Mutating a minibinder against a putative DNA-binding protein

The target is a putative DNA-binding domain-containing protein from Pseudomonadota.

Target sequence, possibly a single domain: MIELTGIQAFPWEGPEQDRCVHGFAERQAVFAQAILDPRKPAPSGLVGPDGRPSEKRFAVYRNNVVVGLIETLKAAYPVVHRLVGDEFFSVMARLYVMAEPPQSPIMLDYGAGFPKFIAGFEPAAVLVYLPDVAHLERAWVEAYHAAEAAPLSPHQLSNVPPDDVPALRLILHPSARIVSSAFPVVGIWQLNVGDSQAGSIDIDTGGDDALVARPQADVEIRRLPAGASDFMQALQTGLSIVDAAKEGLLVNPGFDLASTLRGMIEANVIVGYELRPARSREIA

Starting 89-residue minibinder: MDYEGYDYYSIRYRDDDGRTLTPISTKESNFFEKYKKGLKELLSGDDVEIKEYVKIDEDDPNILEVRLEFIFKDHTVTYEMIGRKKDDD

Here is the predicted structure of the unmutated complex.
Amino acid sequence: MIELTGIQAFPWEGPEQDRCVHGFAERQAVFAQAILDPRKPAPSGLVGPDGRPSEKRFAVYRNNVVVGLIETLKAAYPVVHRLVGDEFFSVMARLYVMAEPPQSPIMLDYGAGFPKFIAGFEPAAVLVYLPDVAHLERAWVEAYHAAEAAPLSPHQLSNVPPDDVPALRLILHPSARIVSSAFPVVGIWQLNVGDSQAGSIDIDTGGDDALVARPQADVEIRRLPAGASDFMQALQTGLSIVDAAKEGLLVNPGFDLASTLRGMIEANVIVGYELRPARSREIA
Amino acid sequence: MDYEGYDYYSIRYRDDDGRTLTPISTKESNFFEKYKKGLKELLSGDDVEIKEYVKIDEDDPNILEVRLEFIFKDHTVTYEMIGRKKDDD
Repeated sequence: MIELTGIQAFPWEGPEQDRCVHGFAERQAVFAQAILDPRKPAPSGLVGPDGRPSEKRFAVYRNNVVVGLIETLKAAYPVVHRLVGDEFFSVMARLYVMAEPPQSPIMLDYGAGFPKFIAGFEPAAVLVYLPDVAHLERAWVEAYHAAEAAPLSPHQLSNVPPDDVPALRLILHPSARIVSSAFPVVGIWQLNVGDSQAGSIDIDTGGDDALVARPQADVEIRRLPAGASDFMQALQTGLSIVDAAKEGLLVNPGFDLASTLRGMIEANVIVGYELRPARSREIA
Repeated sequence: MDYEGYDYYSIRYRDDDGRTLTPISTKESNFFEKYKKGLKELLSGDDVEIKEYVKIDEDDPNILEVRLEFIFKDHTVTYEMIGRKKDDD
């Protein structure tokens, strides 16, 4: 059995033999870190097939990894990519890769920190909406990968006695994400995600609260009415309907609980509920 | 050029595919100068030539078109920014 990753540290049996075993695992770790971190130097001792030093070949390998990470970011943030153009995006993404190298060679979910990086990225600072568009696209990717769950039928929820409804704790679909922005990010996203349509979005006219979810096959983005995002976020922390409604009312005195619940049922994002048990009552 | 008379209206870039305008507007003062500064900071280099073209739209004299070209060795990247004249009445 070849121990490519090493299972345990061996006691020293002899300096050169022990050093070779630890040296192999240590050299593999140094190589993996150098590939993933563009700031690290090429590992010493690397030679090409002709026996000459391999600094140029290591640089080629590292550049291919960096290019792949940039392409991963373009695939995860296609609207951000479109909004700034390919050259700007590629330079910005390369700087992100240098600042936030991946923790593993698994590329699938790389880029969780990209929206926050954009928020601190001075060359894009005038694009004040850009970090929030990135947050929306990050929520899209997270919803895509979220766990499956079957939505409650409207019939199942309607069976709850009306007097019990205020105390329900609703369980939302695992894919449900709430994105809140002072900017009209849903509109910006819609105009740029597919074939563009003529039009203009004035970022000074108001913001969006968005629900991102994949209740069935496709990730869906929906605008939420004022207060609904606060209501749904409170539900996600475990609050009852009545306590979550207080959060929505604080933001919007006209918050309409019935229409908000109807919208959530239509969006298929309610997957269950819990009613408070009568645990404080004890029959002695 | 000083764009003080104009609000930002929209941005579009042009690549080999001829992508359409990204229709975002703002009333941010000095938007064109701030965005141009950010583009130059990020895209400048020893072998990059930068050209700026400014014209008033032929059909609407309240619309200013600004084109920034970043000319690389083997390709050109173009940003088009559209401003609308400020209502100072």

Nothing here is measured in a lab: every structure and every effect on binding is a computer prediction.

The first design puts Gly18Ile and Pro23Ser into the starting binder, our template until something beats it. Going by the model, the pair likely has no effect on binding. In binder strand 2, Pro23 rests against target Ser200 and shares a backbone hydrogen bond with Ile201. Serine hydrogen-bonds to target Ser200 and extends the backbone pairing to Ile203, while loop position 18 has no lasting contact either way. The added bonds bring no evident gain, and the template stays.

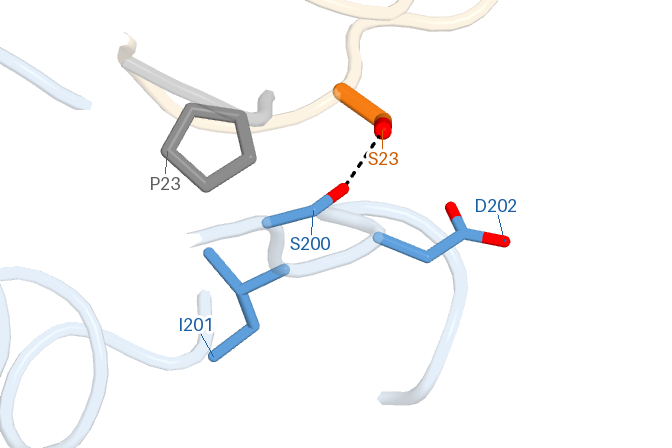
Pro23Ser near target Ser200 and Ile201, with the old binder laid onto the new pose, the old side chain gray, the new one orange and target residues blue. In every panel, a dashed line is a polar contact in that particular model; some don't hold up in repeat predictions, and the text doesn't count them.

With Tyr13Trp and Leu39Phe, predicted binding gets worse. Binder Tyr13, in strand 1, lies against target Gly85; tryptophan also reaches Arg82 and hydrogen-bonds to its backbone. In binder helix 1, either residue at 39 meets target Phe88. The larger rings may fit less comfortably, but the contacts do not explain the loss.

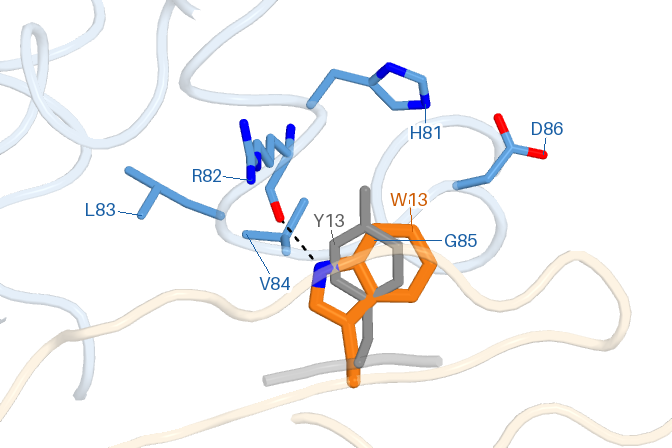
Tyr13Trp beside target Arg82 and Gly85.

The Thr20Gly and Phe31Met design is compared with the template, and its computed binding is far worse. In the template, loop residue Thr20 only grazes target Arg82, whereas helix residue Phe31 covers target Val126 and Leu127. The variant cannot be placed reliably. Losing the ring from that hydrophobic patch could be responsible, as could a loop loosened by glycine.

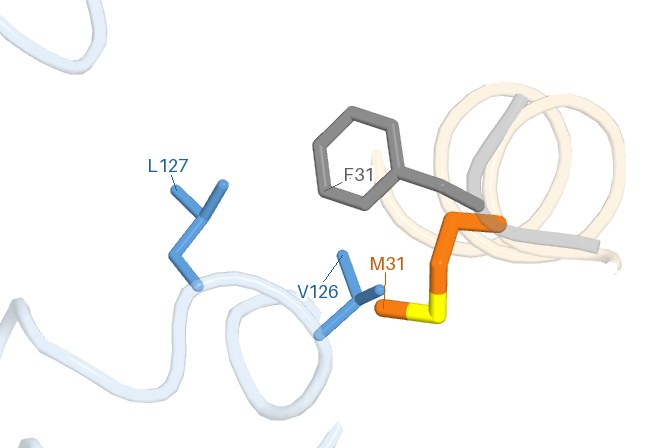
Phe31Met laid onto the template's pose, near target Val126 and Leu127.

Modelled with the target, the Leu42Arg and Phe72Val design seems a far weaker binder. Binder Leu42 sits among target Phe88, Val91, Phe121 and Pro123, and binder Phe72 leans on Glu87 from a loop. No dependable complex emerges. Burying a charge among nonpolar groups is probably costly, though the smaller residue at 72 may contribute.

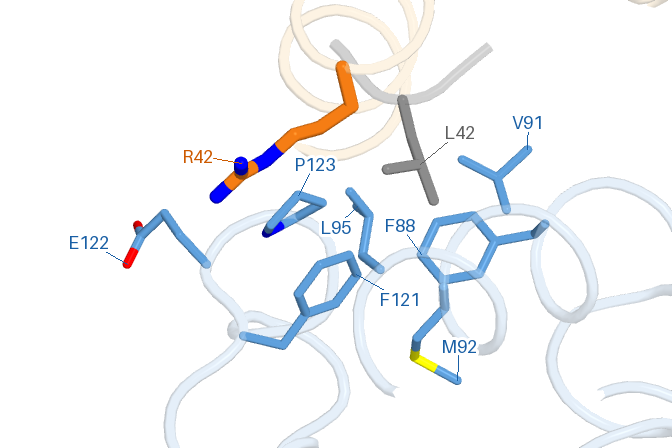
Leu42Arg laid onto the template's pose, among target Phe88, Val91, Phe121 and Pro123.

With Ile24Leu and Leu43Ser in place, binding is expected to be much weaker than the template's. Before mutation, binder Ile24 touches target Tyr129 and binder Leu43 touches Glu87; afterwards the arrangement is uncertain. Leucine favors strands less than isoleucine does, and serine offers little packing surface, so either could matter.

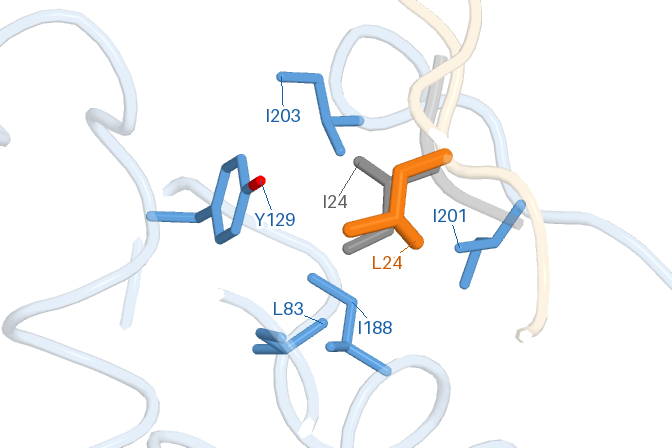
Ile24Leu near target Tyr129, Ile201 and Ile203.

The model suggests that Gly38Leu with Val77Ile greatly diminishes binding. In the binder helix, Gly38 just brushes target Phe88 and Pro123, while Val77 in strand 5 contacts target Glu87. The new contacts cannot be trusted, but leucine may need room that is unavailable where the helix approaches the target. Its effect cannot be separated from that of Ile77.

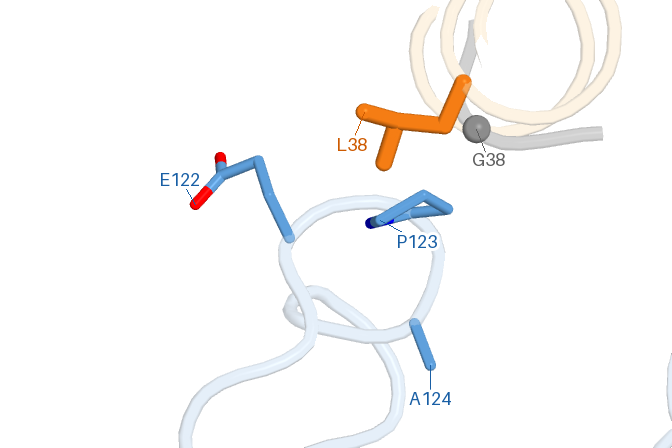
Gly38Leu laid onto the template's pose, beside target Glu122, Pro123 and Ala124.

When it comes to Leu43Lys and His75Phe, modelled binding gets much worse. Both template residues engage target Glu87, Leu43 by packing and loop residue His75 by a hydrogen bond. Lysine could in principle pair with glutamate, yet no convincing pose appears. Phenylalanine's side chain cannot make histidine's bond, and lysine may replace leucine's packing poorly.

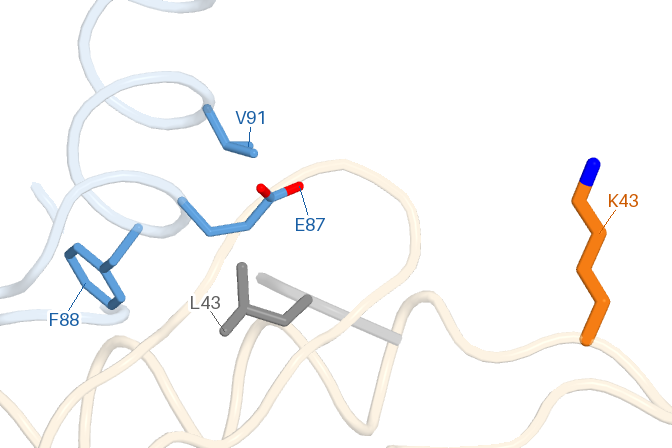
Leu43Lys laid onto the template's pose, near target Glu87, Phe88 and Val91.

Next, Tyr35Trp and Leu42Val are set against the template, still the starting binder, and predicted binding is better. Binder Trp35 keeps tyrosine's contacts with target Val126 and Leu127 and adds Phe88. Val42 retains leucine's neighbors, and binder Leu43 now reaches Phe88 too. A larger ring and a smaller aliphatic residue may together seat the helix more snugly on this nonpolar surface. This design becomes the template.

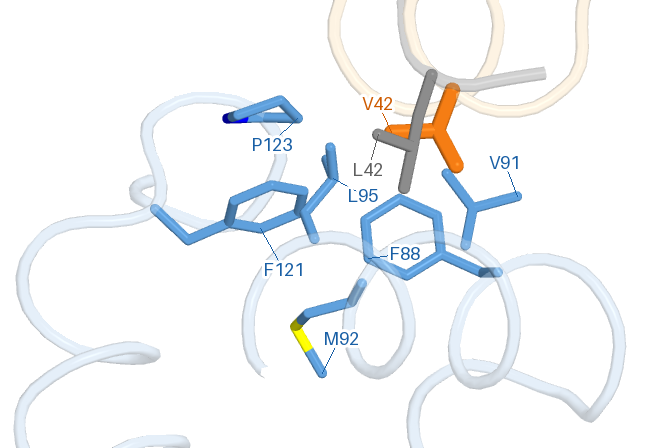
Leu42Val among target Phe88, Val91, Phe121 and Pro123.

In the modelled complex, the Tyr13Thr and Leu21Asp design seems no different as a binder. Binder position 13 trades packing against target Gly85 for a hydrogen bond to the Leu83 backbone. Binder Leu21, in strand 2, lies against target Arg82 and Leu83, whereas aspartate only skims Arg82 and Asn192. Binder His75 gains packing with Glu87. These positions may be tolerant, or gains and losses may cancel. Neither mutation is kept.

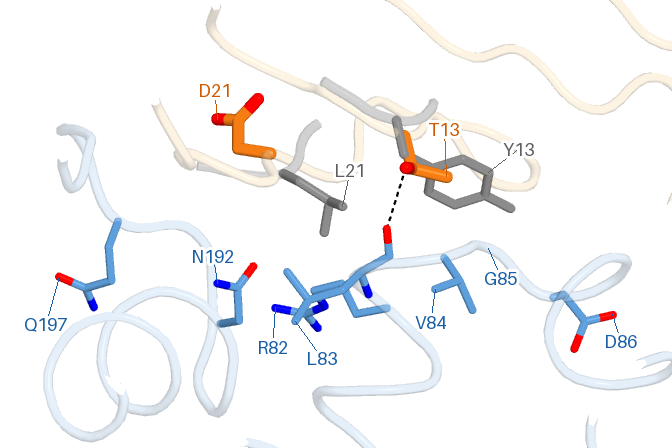
Tyr13Thr and Leu21Asp near target Arg82, Leu83 and Asn192.

With Val42Leu and Phe72Tyr in place, computed binding is weaker than the template's. The restored leucine meets the same target residues as valine, while binder Tyr72 keeps little of phenylalanine's contact with target Glu87. The added hydroxyl may displace the ring, although a cost from leucine is not excluded.

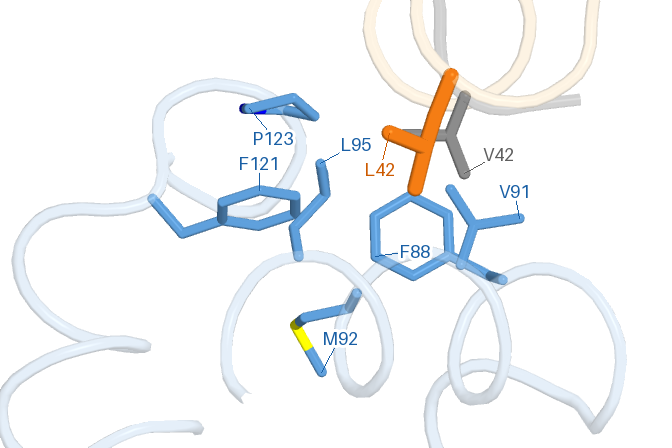
Val42Leu beside target Phe88, Val91, Phe121 and Pro123.

From what the model says, Ile24Asp with Ser25Asn likely reduces binding sharply. In the template, Ile24 lies against target Tyr129, and Ser25 pairs its backbone with target Ile201 and Ile203. The variant has no well-defined placement. Aspartate brings charge to a packing site, and both new residues are poor strand formers, so the pairing may be disrupted.

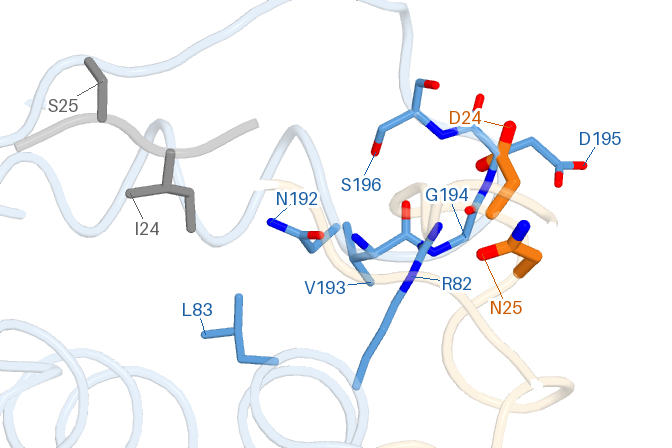
Ile24Asp and Ser25Asn laid onto the template's pose, with target Arg82, Leu83 and Asn192 through Ser196.

For Ser25Thr and Leu39Glu, predicted binding gets far worse. Binder Ser25 supplies backbone pairing and Leu39 contacts target Phe88, but where their replacements sit is unresolved. A carboxylate facing that aromatic ring is a plausible cause, though threonine's extra methyl group could also crowd the strand.

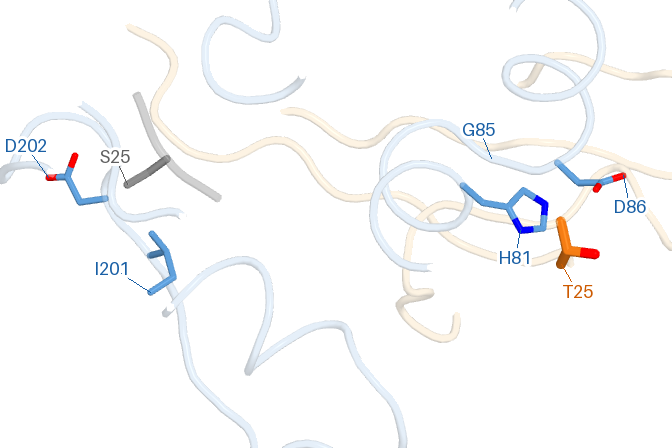
Ser25Thr laid onto the template's pose, with target His81, Gly85, Asp86, Ile201 and Asp202.

The Pro23Ser and Arg84Thr design is weighed against the template, and the model judges its binding better. Binder Ser23 keeps the backbone bond to target Ile201, adds one to Gly199 and hydrogen-bonds to Ser200. Binder position 84, in strand 5, has no stable target contact before or after. Elsewhere, binder Leu21, Thr26 and Tyr13 gain hydrogen bonds to target Gly199, Asp204 and Leu83 respectively. Tyr13 leaves Gly85, and binder Thr22 loses its bond to the target Leu191 backbone.

Unlike proline, serine has a backbone NH to donate, which may let the strand pair more fully. However, the same mutation gives no predicted gain alongside Gly18Ile on the starting binder, so context or Arg84Thr may matter. Both mutations enter the template.

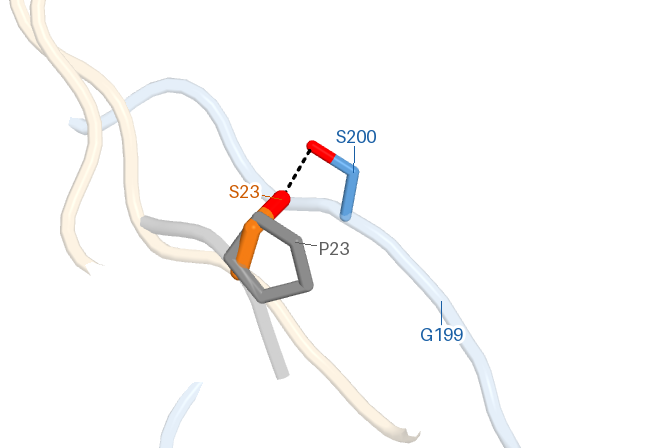
Pro23Ser beside target Gly199 and Ser200.

Modelled on the target, the Thr20Gln and Val42Leu design appears to bind about as well as the template. Binder Gln20 makes a glancing contact with target Ala198, where threonine has no steady partner. Leu42 keeps valine's neighbors, while binder Leu43 loses target Phe88. This suggests that valine is not essential at 42. The template is unchanged.

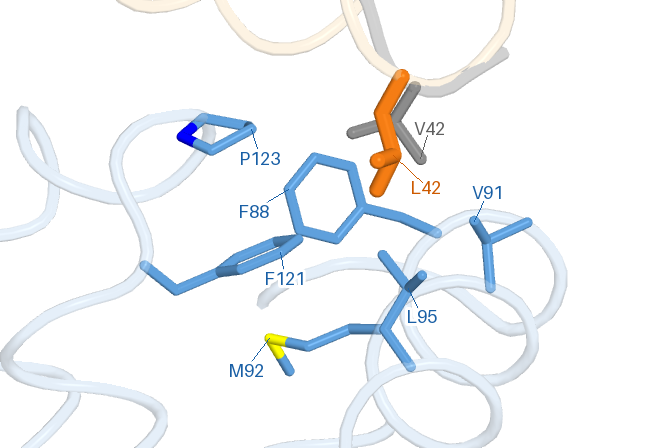
Val42Leu among target Phe88, Val91, Phe121 and Pro123.

The best design overall carries Pro23Ser, Tyr35Trp, Leu42Val and Arg84Thr. It is predicted to bind far better than the start, with a confidently modelled interface.

Final sequence: MDYEGYDYYSIRYRDDDGRTLTSISTKESNFFEKWKKGLKEVLSGDDVEIKEYVKIDEDDPNILEVRLEFIFKDHTVTYEMIGTKKDDD

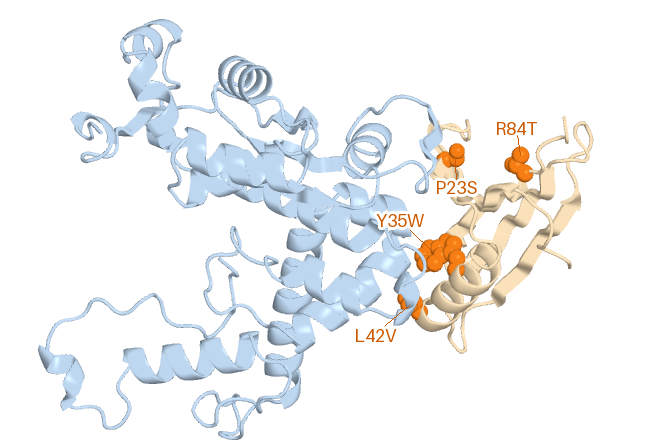
The whole final complex, with the target pale blue, the binder pale orange and side chains that differ from the start as orange spheres.

The predictions favor a binder helix with a hydrophobic face: Phe31 and Trp35 over target Val126 and Leu127, and Trp35, Leu39, Leu43 and valine or leucine at 42 around target Phe88. They also favor a strand, binder residues 21 to 25, that pairs with target Gly199, Ile201 and Ile203, with serine at 23 and isoleucine at 24 against target Tyr129. Around target Glu87, they support keeping binder Phe72 and Val77 for packing and His75 for its hydrogen bond. Binder positions 13 and 21 appear more forgiving.

Because the mutations come in pairs, the warnings are inferences. Still, the predictions argue against charge at binder positions 24, 39 and 42, polar residues at 43, bulk at 38, and removing the ring at 31 or the hydrogen-bonding side chain at 75.